# Mutating an antibody Fv against the FAD-binding domain of NqrF

A surface that mixes acidic and basic side chains poses an awkward problem: a binder must replace the water around each charge it covers, and a group that attracts one residue may repel its neighbour. The site studied here was such a surface, on the FAD-binding domain of Na(+)-translocating NADH-quinone reductase subunit F (NqrF) from Klebsiella pneumoniae. All structures and binding outcomes were predicted by computer, and none was measured.

Target sequence: VKKWECEVISNDNKATFIKELKLRIPEGEVVPFRAGGYIQIECPPHKVAYADFDVPDEYRSDWDKFNLFRYVSEVKEPTLRAYSMANYPEEKGIIMLNVRIATPPPKVPDAPPGIMSSYIWSLKPGDKVTISGPFGEFFAK

Starting Fv: VH: QVQLQQWGAGLLKPSETLSLTCAVYGGSFSNYYVSWIRQPPGKGLEWIGEISQSGYTNYNPSLKSRVTMSVDTSKNQFSLKVSSVTAADTAVYFCARQPFGSQSMDVWGKGTTVTVSS VL: QSVLTQPPSASGTPGQRVSISCSGSSSNIGRRSVWWYQQLPGTAPKLLIFLNNDRPSGVPDRFSGSKSGTSASLAISGLRSEDEADYYCAALVGGGRLRVFGTGTKVTVL

A model of the two together, with the target as the first chain:
């Protein structure tokens, strides 16, 4: 298992609650990739407010409707979570992930929001993100 | 302990280019933005822009046409240039660190006074 | 360019509570968190409050923040002579690529 420090190229909404995170792999590095494989993202300790996410105006009415901007996500320890890669293997030097914001269920509004999706939604172009892998049935057990 | 040290030209004539440098020392954070903020004499703070260690920039739209920021990653040095200065650019210029995932400017340099003569 | 408006001054005697308002709009405070910075005379600003009401380590609990609608407030309870400084609110604007500071409030301890 190898780690890479990738640069965020873009982190744009594909839908109201989904961001497409596009990462650039370091120059001269190769992340072995097959369709359907996954990687792990590492987040450091952090505290992010949903009010400060980059949510395009066209989607904000739905976020207001569900009162999503009230959430704050705080993580005090480094954390790893797996994400499936969304791009084809032929797209060299780039990893793409589709990341849905993981908010508490309506019937449990006091539950904390998902920590890794909150971290990812706070990322901006130029940020660095540590990944590890690749994983999946064809890479390792 | 993170520390920011700043230096650069303090006295300029109109139309010259302001050039300042901020070096970041210490600390456990490997990734952050450096923001530049200025404060004219007796006035408030104005955010100029930010630059990441990878060279990604965001500039205040009111200054964007005259501002260039750069980074020398081998030295952890961040530079600010403001072209075509006038007396309105006279201010104390600060650099400040902003950790990734945070909107907090948690460590500030001591400031560099820049005076543009008339 | 968005403006966060603060009263130019505020004053109190030692032990009193002083509040500083920060008035914005729906494009900044109305949708964004608020930061506060303290600037002692002749020094650089220092982070005082983040995410509306959180304090960094080393900032005493007599400093507190709040936000309602398009306005925010910094409160200093138990005012001390060392609190004499300029105070600035700050927030992101719109999509989050622009940062703006408030006009600043000079607090005087009488």
């Amino acid at each position: 298992v190898k780690k890479w420090e990738c640069e965020v190229i873009s982190n744009d909404n594909k839908a109201t609650f989904i961001k497409e995170l596009k990462l650039r792999i370091p120059e001269g590095e190769v992340v072995p990739f097959r369709a359907g494989g996954y990687i792990q993202i590492e987040c450091p300790p952090h505290k992010v407010a949903y009010a400060d996410f980059d949510v395009p105006d066209e989607y904000r009415s739905d976020w207001d409707k569900f009162n999503l901007f009230r959430y704050v996500s705080e993580v005090k320890e480094p954390t790893l979570r797996a994400y499936s890669m969304a791009n084809y293997p032929e797209e060299k030097g780039i990893i793409m992930l589709n990341v849905r914001i993981a908010t508490p269920p309506p019937k449990v509004p006091d539950a904390p929001p998902g920590i890794m999706s909150s971290y990812i939604w706070s990322l901006k172009p130029g940020d660095k993100v540590t990944i590890s892998g690749p994983f999946g049935e064809f890479f390792a057990k | 302990q993170v520390q920011l040290q700043q230096w650069g030209a303090g006295l300029l004539k109109p139309s010259e280019t302001l050039s300042l440098t901020c070096a970041v020392y210490g600390g456990s954070f490997s990734n952050y933005y450096v923001s530049w903020i200025r404060q004219p004499p007796g006035k408030g703070l104005e955010w100029i822009g930010e630059i990441s260690q990878s060279g990604y920039t965001n500039y205040n739209p009111s200054l964007k046409s005259r501002v260039t920021m750069s980074v020398d990653t081998s030295k952890n040095q961040f530079s600010l240039k403001v072209s075509s200065v006038t007396a309105a650019d006279t201010a104390v210029y600060f650099c400040a660190r902003q950790p990734f995932g945070s909107q907090s400017m948690d460590v500030w340099g001591k400031g560099t006074t820049v005076t543009v003569s008339s | 360019q968005s403006v966060l408006t603060q009263p130019p001054s505020a004053s109190g005697t030692p032990g009193q509570r002083v509040s500083i308002s920060c008035s914005g709009s729906s494009s900044n405070i109305g949708r964004r968190s608020v930061w506060w910075y303290q600037q002692l005379p002749g020094t650089a600003p220092k982070l005082l409050i983040f995410l509306n009401n959180d304090r960094p380590s080393g900032v005493p609990d007599r400093f507190s923040g709040s936000k309602s609608g398009t306005s925010a407030s910094l409160a200093i309870s138990g005012l001390r002579s060392e609190d004499e400084a300029d105070y600035y609110c700050a927030a992101l604007v719109g999509g989050g690529r622009l940062r703006v500071f408030g006009t600043g409030t000079k607090v005087t301890v009488l």

Numbering runs sequentially along each chain and follows no antibody scheme. Each variant was built on, and compared with, the best design so far, called the template.

## Light-chain D54F

The predicted effect of light-chain D54F was strongly negative. In CDR-L2, the aspartate had formed a salt bridge with target K47, which phenylalanine cannot do. Losing that pair was a likely cause, although the variant could not be placed reliably enough to read its contacts.

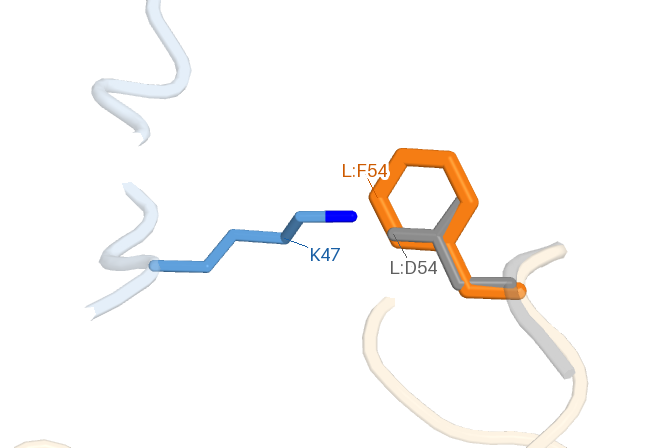
Light-chain D54F beside target K47, with the old side chain in gray, the new one in orange and the target in blue. Dashes in these pictures mark polar contacts in a single prediction; only those that persist from model to model count as bonds in the text.

## Heavy-chain S54R

Heavy-chain S54R had a negative predicted effect. The CDR-H2 serine had hydrogen-bonded to target E7 and the G126 backbone. Arginine formed salt bridges with target E5 and E7, but heavy-chain Y33 lost its hydrogen bond to target D127, and heavy-chain F100 lost contact with the same residue. Fitting the long side chain probably cost more than the new pairs returned.

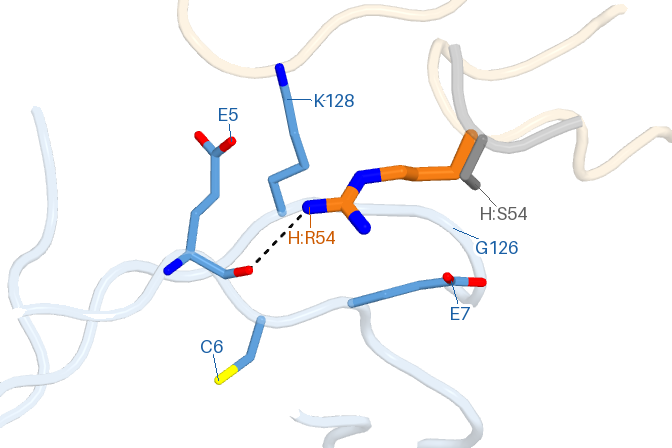
Heavy-chain S54R with target E5, E7, G126 and K128.

## Light-chain F50D

For the framework mutation light-chain F50D, the predicted effect was negative. Both side chains only grazed target K47, so the added charge made no salt bridge. Light-chain R32 and W35 stopped packing against target D52, suggesting that the ring had helped position nearby residues.

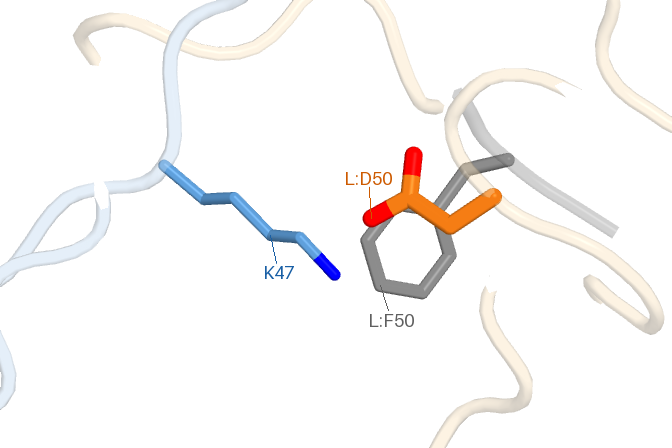
Light-chain F50D near target K47.

## Heavy-chain Y33H

Heavy-chain Y33H produced a large positive predicted effect and became the template. In CDR-H1, tyrosine had lain against target K124 and D127, hydrogen-bonding to D127 and the P125 backbone. Histidine kept only the D127 bond, while heavy-chain F100 gained contact with target S122. The smaller ring may have let CDR-H3 settle better, but the contacts alone did not explain so large a gain.

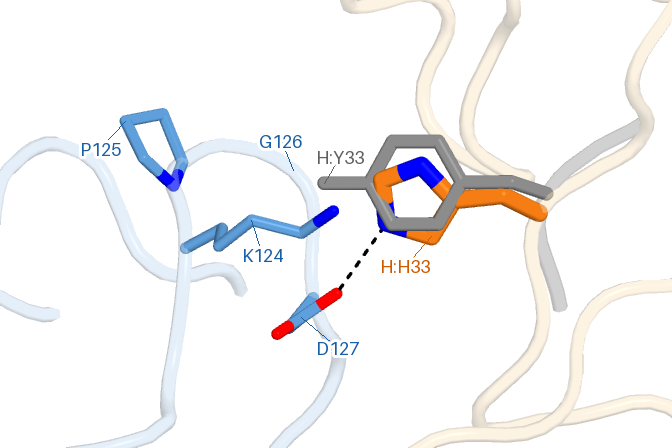
Heavy-chain Y33H against target K124, P125, G126 and D127.

## Heavy-chain S30R

Heavy-chain S30R was predicted to be neutral and was not kept. The CDR-H1 serine had no lasting target contact, and arginine merely brushed target E5. Target K124 exchanged its salt bridge with heavy-chain E50 for a hydrogen bond to the light-chain G96 backbone, apparently without net benefit.

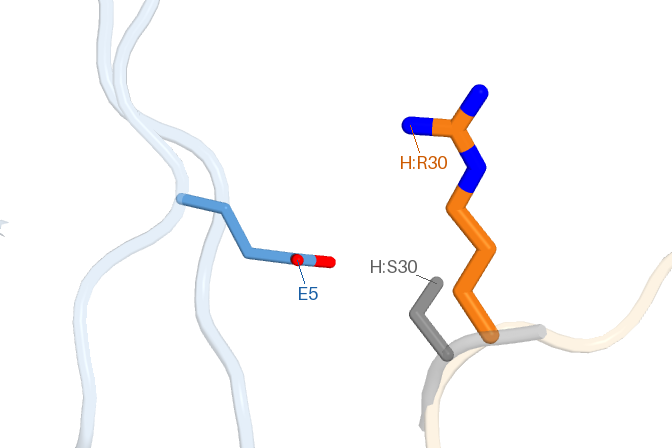
Heavy-chain S30R near target E5.

## Heavy-chain V34L

With heavy-chain V34L, the predicted effect was negligible, and the template stayed. Neither side chain engaged the target steadily. Nearby changes may have cancelled out: target E7, for example, lost a hydrogen bond from heavy-chain S54 and gained one from heavy-chain Y56.

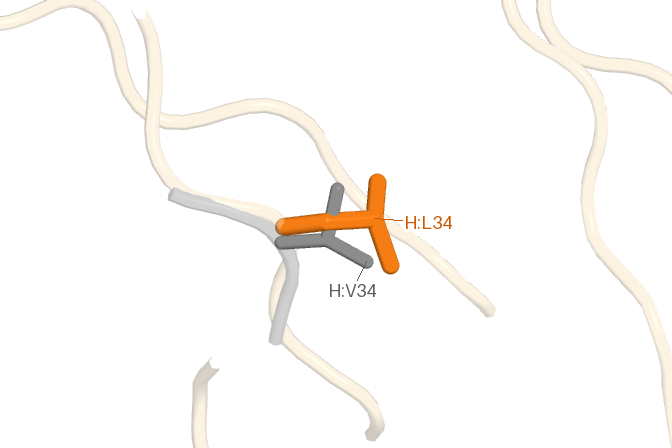
Heavy-chain V34L, with no target residue close enough to draw.

## Light-chain R31E

The charge reversal light-chain R31E had a negative predicted effect. This CDR-L1 arginine had paired with target D57 while resting against the like-charged target R60. Glutamate paired with R60 instead, and light-chain R32 lost its packing on target D52. The D57 bridge appeared to be worth more than relief of the repulsion.

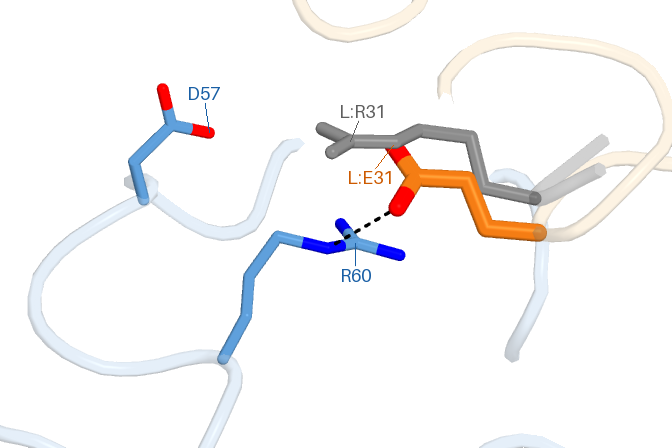
Light-chain R31E with target D57 and R60.

## Heavy-chain H33Y and light-chain D54K

Together, heavy-chain H33Y and light-chain D54K had a strongly negative predicted effect. The first undid the favourable histidine at target D127, and the second put a positive charge where aspartate had paired with target K47. Both could have contributed, but no dependable structure emerged and their shares could not be separated.

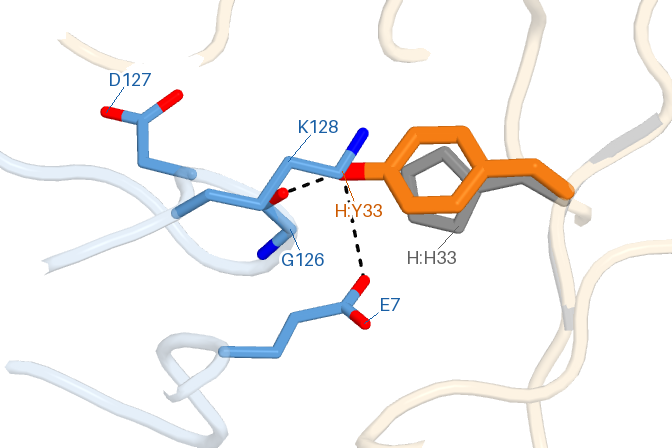
Heavy-chain H33Y with target E7, G126, D127 and K128, the old binder laid onto the new pose.

## Light-chain L51A and L98T

The predicted effect of combining light-chain L51A and L98T was negative. In CDR-L2, leucine had packed against target K47, whereas alanine only skimmed target A49 and V72. Light-chain position 98 made no steady contact in either form. Lost packing at K47 was the more direct explanation, though an indirect effect through CDR-L3 remained possible.

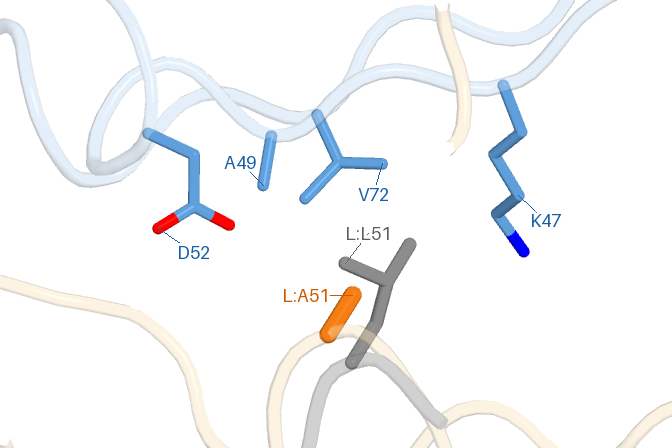
Light-chain L51A among target K47, A49, D52 and V72.

## Light-chain R31Y

Light-chain R31Y gave a negative predicted effect. Tyrosine still leaned on target R60 but could not keep the salt bridge to D57. Heavy-chain F100 also lost contact with target Y119, S122 and L123. As with glutamate, contact with R60 seemed a poor substitute for the D57 pair.

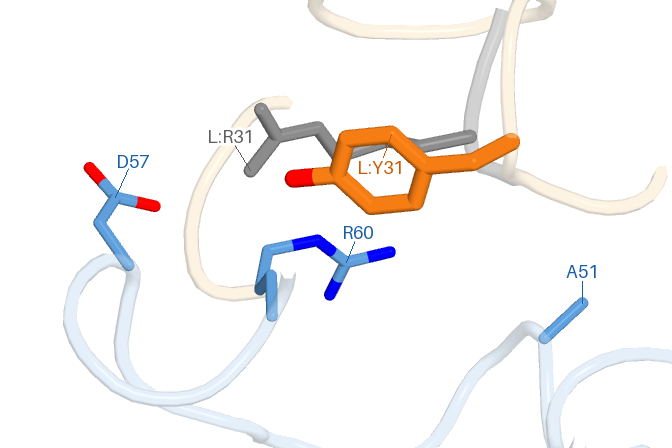
Light-chain R31Y with target A51, D57 and R60.

## Heavy-chain Q103R

The predicted effect of heavy-chain Q103R was positive, and this variant became the template. The CDR-H3 glutamine had scarcely reached target K124. Arginine packed along that lysine, hydrogen-bonded to the target S122 backbone and formed a salt bridge with target D127. K124 lost its bridge to heavy-chain E50 but bonded to the light-chain G96 backbone. The new interactions presumably outweighed the closeness of two positive charges.

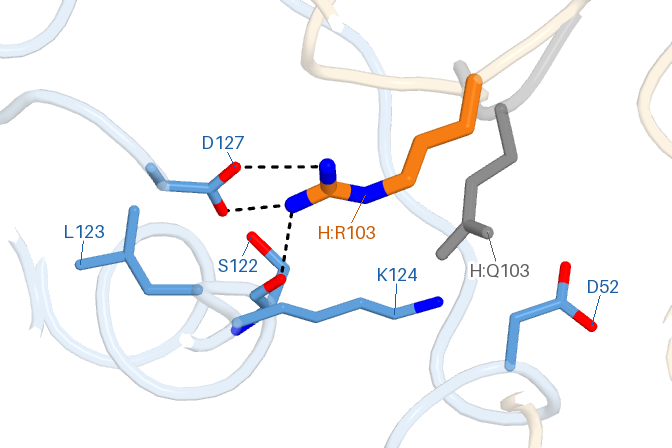
Heavy-chain Q103R with target D52, S122, L123, K124 and D127.

## Heavy-chain Q53D and light-chain R31Y

Pairing heavy-chain Q53D with light-chain R31Y had a negative predicted effect. In CDR-H2, glutamine had packed against target K128, which the shorter aspartate hardly reached. Tyrosine hydrogen-bonded to target R60 and D64 and touched F69, but again gave up the D57 bridge. The result fitted the earlier losses at light-chain position 31 and left the aspartate's own effect unknown.

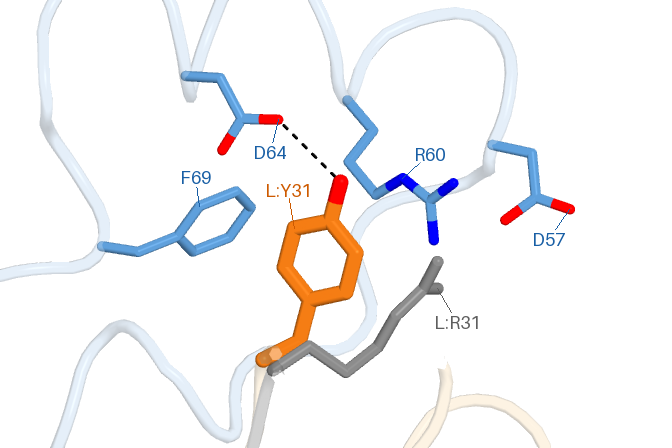
Light-chain R31Y with target D57, R60, D64 and F69.

## Heavy-chain G101E and R103L

Heavy-chain G101E and R103L, both in CDR-H3, were jointly negative in predicted effect. Glutamate packed against target H46, which glycine had only grazed. Leucine touched target D52 but could not replace arginine's bonds to target S122 and D127. Their loss was a plausible cause, although replacing the flexible glycine might also have strained the loop.

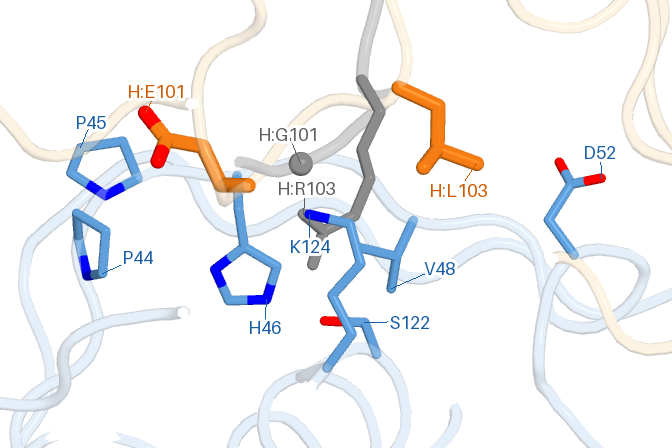
Heavy-chain G101E and R103L with target residues including H46, D52, S122 and K124.

## Heavy-chain R103K and light-chain R32V

Heavy-chain R103K with light-chain R32V had a roughly neutral predicted effect, and neither was carried forward. Lysine kept the bond to the target S122 backbone but not the D127 bridge. Valine lost arginine's hydrogen bonds to the backbone of target A51, D52 and F53. A restored salt bridge between heavy-chain E50 and target K124 may have compensated, but the contacts did not fully explain this tolerance.

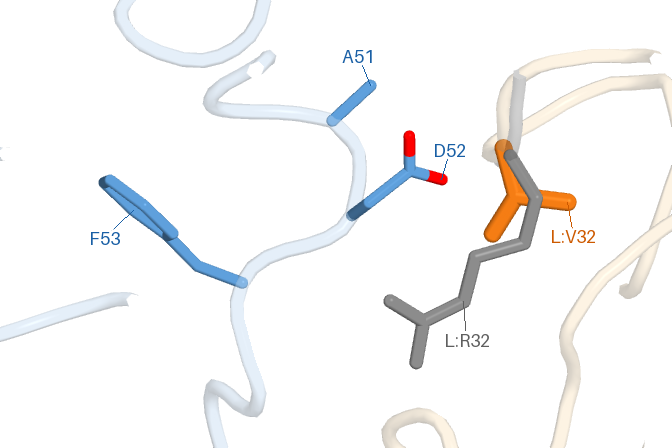
Light-chain R32V beside target A51, D52 and F53.

## Heavy-chain Q53E and light-chain S33T

Heavy-chain Q53E and light-chain S33T had a slightly positive predicted effect, and both entered the template. Glutamate touched target K128 more lightly than glutamine had. Threonine kept serine's backbone and side-chain hydrogen bonds to target D52 and added packing there, plausibly through its methyl group. Heavy-chain S54 also gained a bond to the target G126 backbone. Neither mutation was tried alone, so the small gain belonged to the pair.

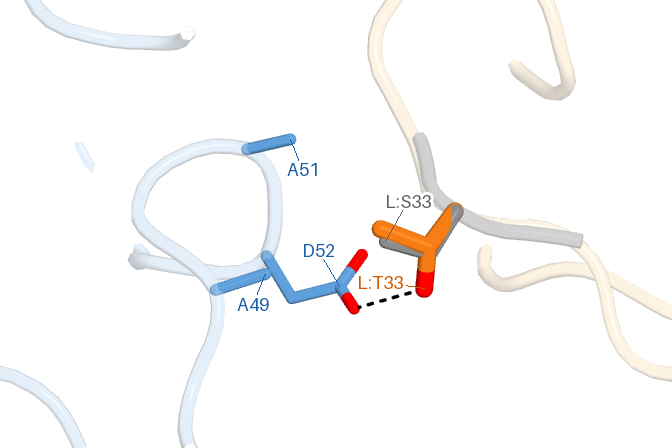
Light-chain S33T with target A49, A51 and D52.

## The resulting design

The best design carried heavy-chain Y33H, Q53E and Q103R with light-chain S33T. Its predicted binding was far better than that of the starting Fv, and its interface was modelled with confidence.

Final Fv: VH: QVQLQQWGAGLLKPSETLSLTCAVYGGSFSNYHVSWIRQPPGKGLEWIGEISESGYTNYNPSLKSRVTMSVDTSKNQFSLKVSSVTAADTAVYFCARQPFGSRSMDVWGKGTTVTVSS VL: QSVLTQPPSASGTPGQRVSISCSGSSSNIGRRTVWWYQQLPGTAPKLLIFLNNDRPSGVPDRFSGSKSGTSASLAISGLRSEDEADYYCAALVGGGRLRVFGTGTKVTVL

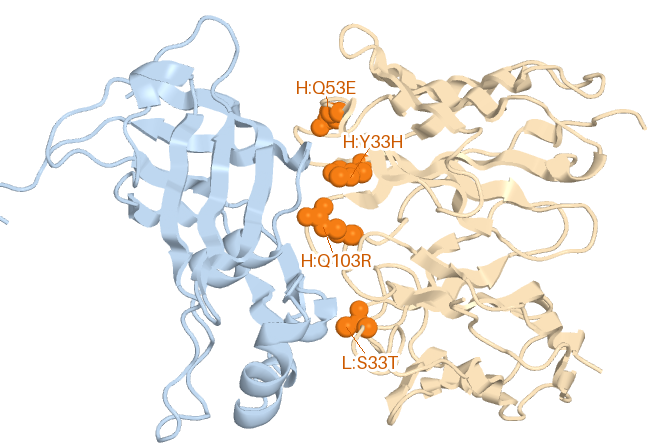
The final complex, with the target in pale blue, the binder in pale orange and the mutated side chains as orange spheres.

## What this target wants from a binder

In the heavy chain, the predictions favoured histidine over tyrosine at 33, bonded to target D127. Position 103 suited a long, basic donor that reached the target S122 backbone: arginine, or possibly lysine. A small serine at heavy-chain 54 served target E7 and G126. Heavy-chain F100, never mutated, supplied aromatic packing against target H46, V48, Y119, S122 and L123.

In the light chain, they favoured aspartate at 54 for target K47, probably supported by leucine at 51, and arginine at 31 for target D57. A small hydroxyl side chain at light-chain 33 held target D52.

The changes to avoid were breaking either light-chain salt bridge, crowding heavy-chain 54 with arginine, and replacing the light-chain F50 ring with an acid. New salt bridges did not ensure a predicted gain when established contacts were lost to make them.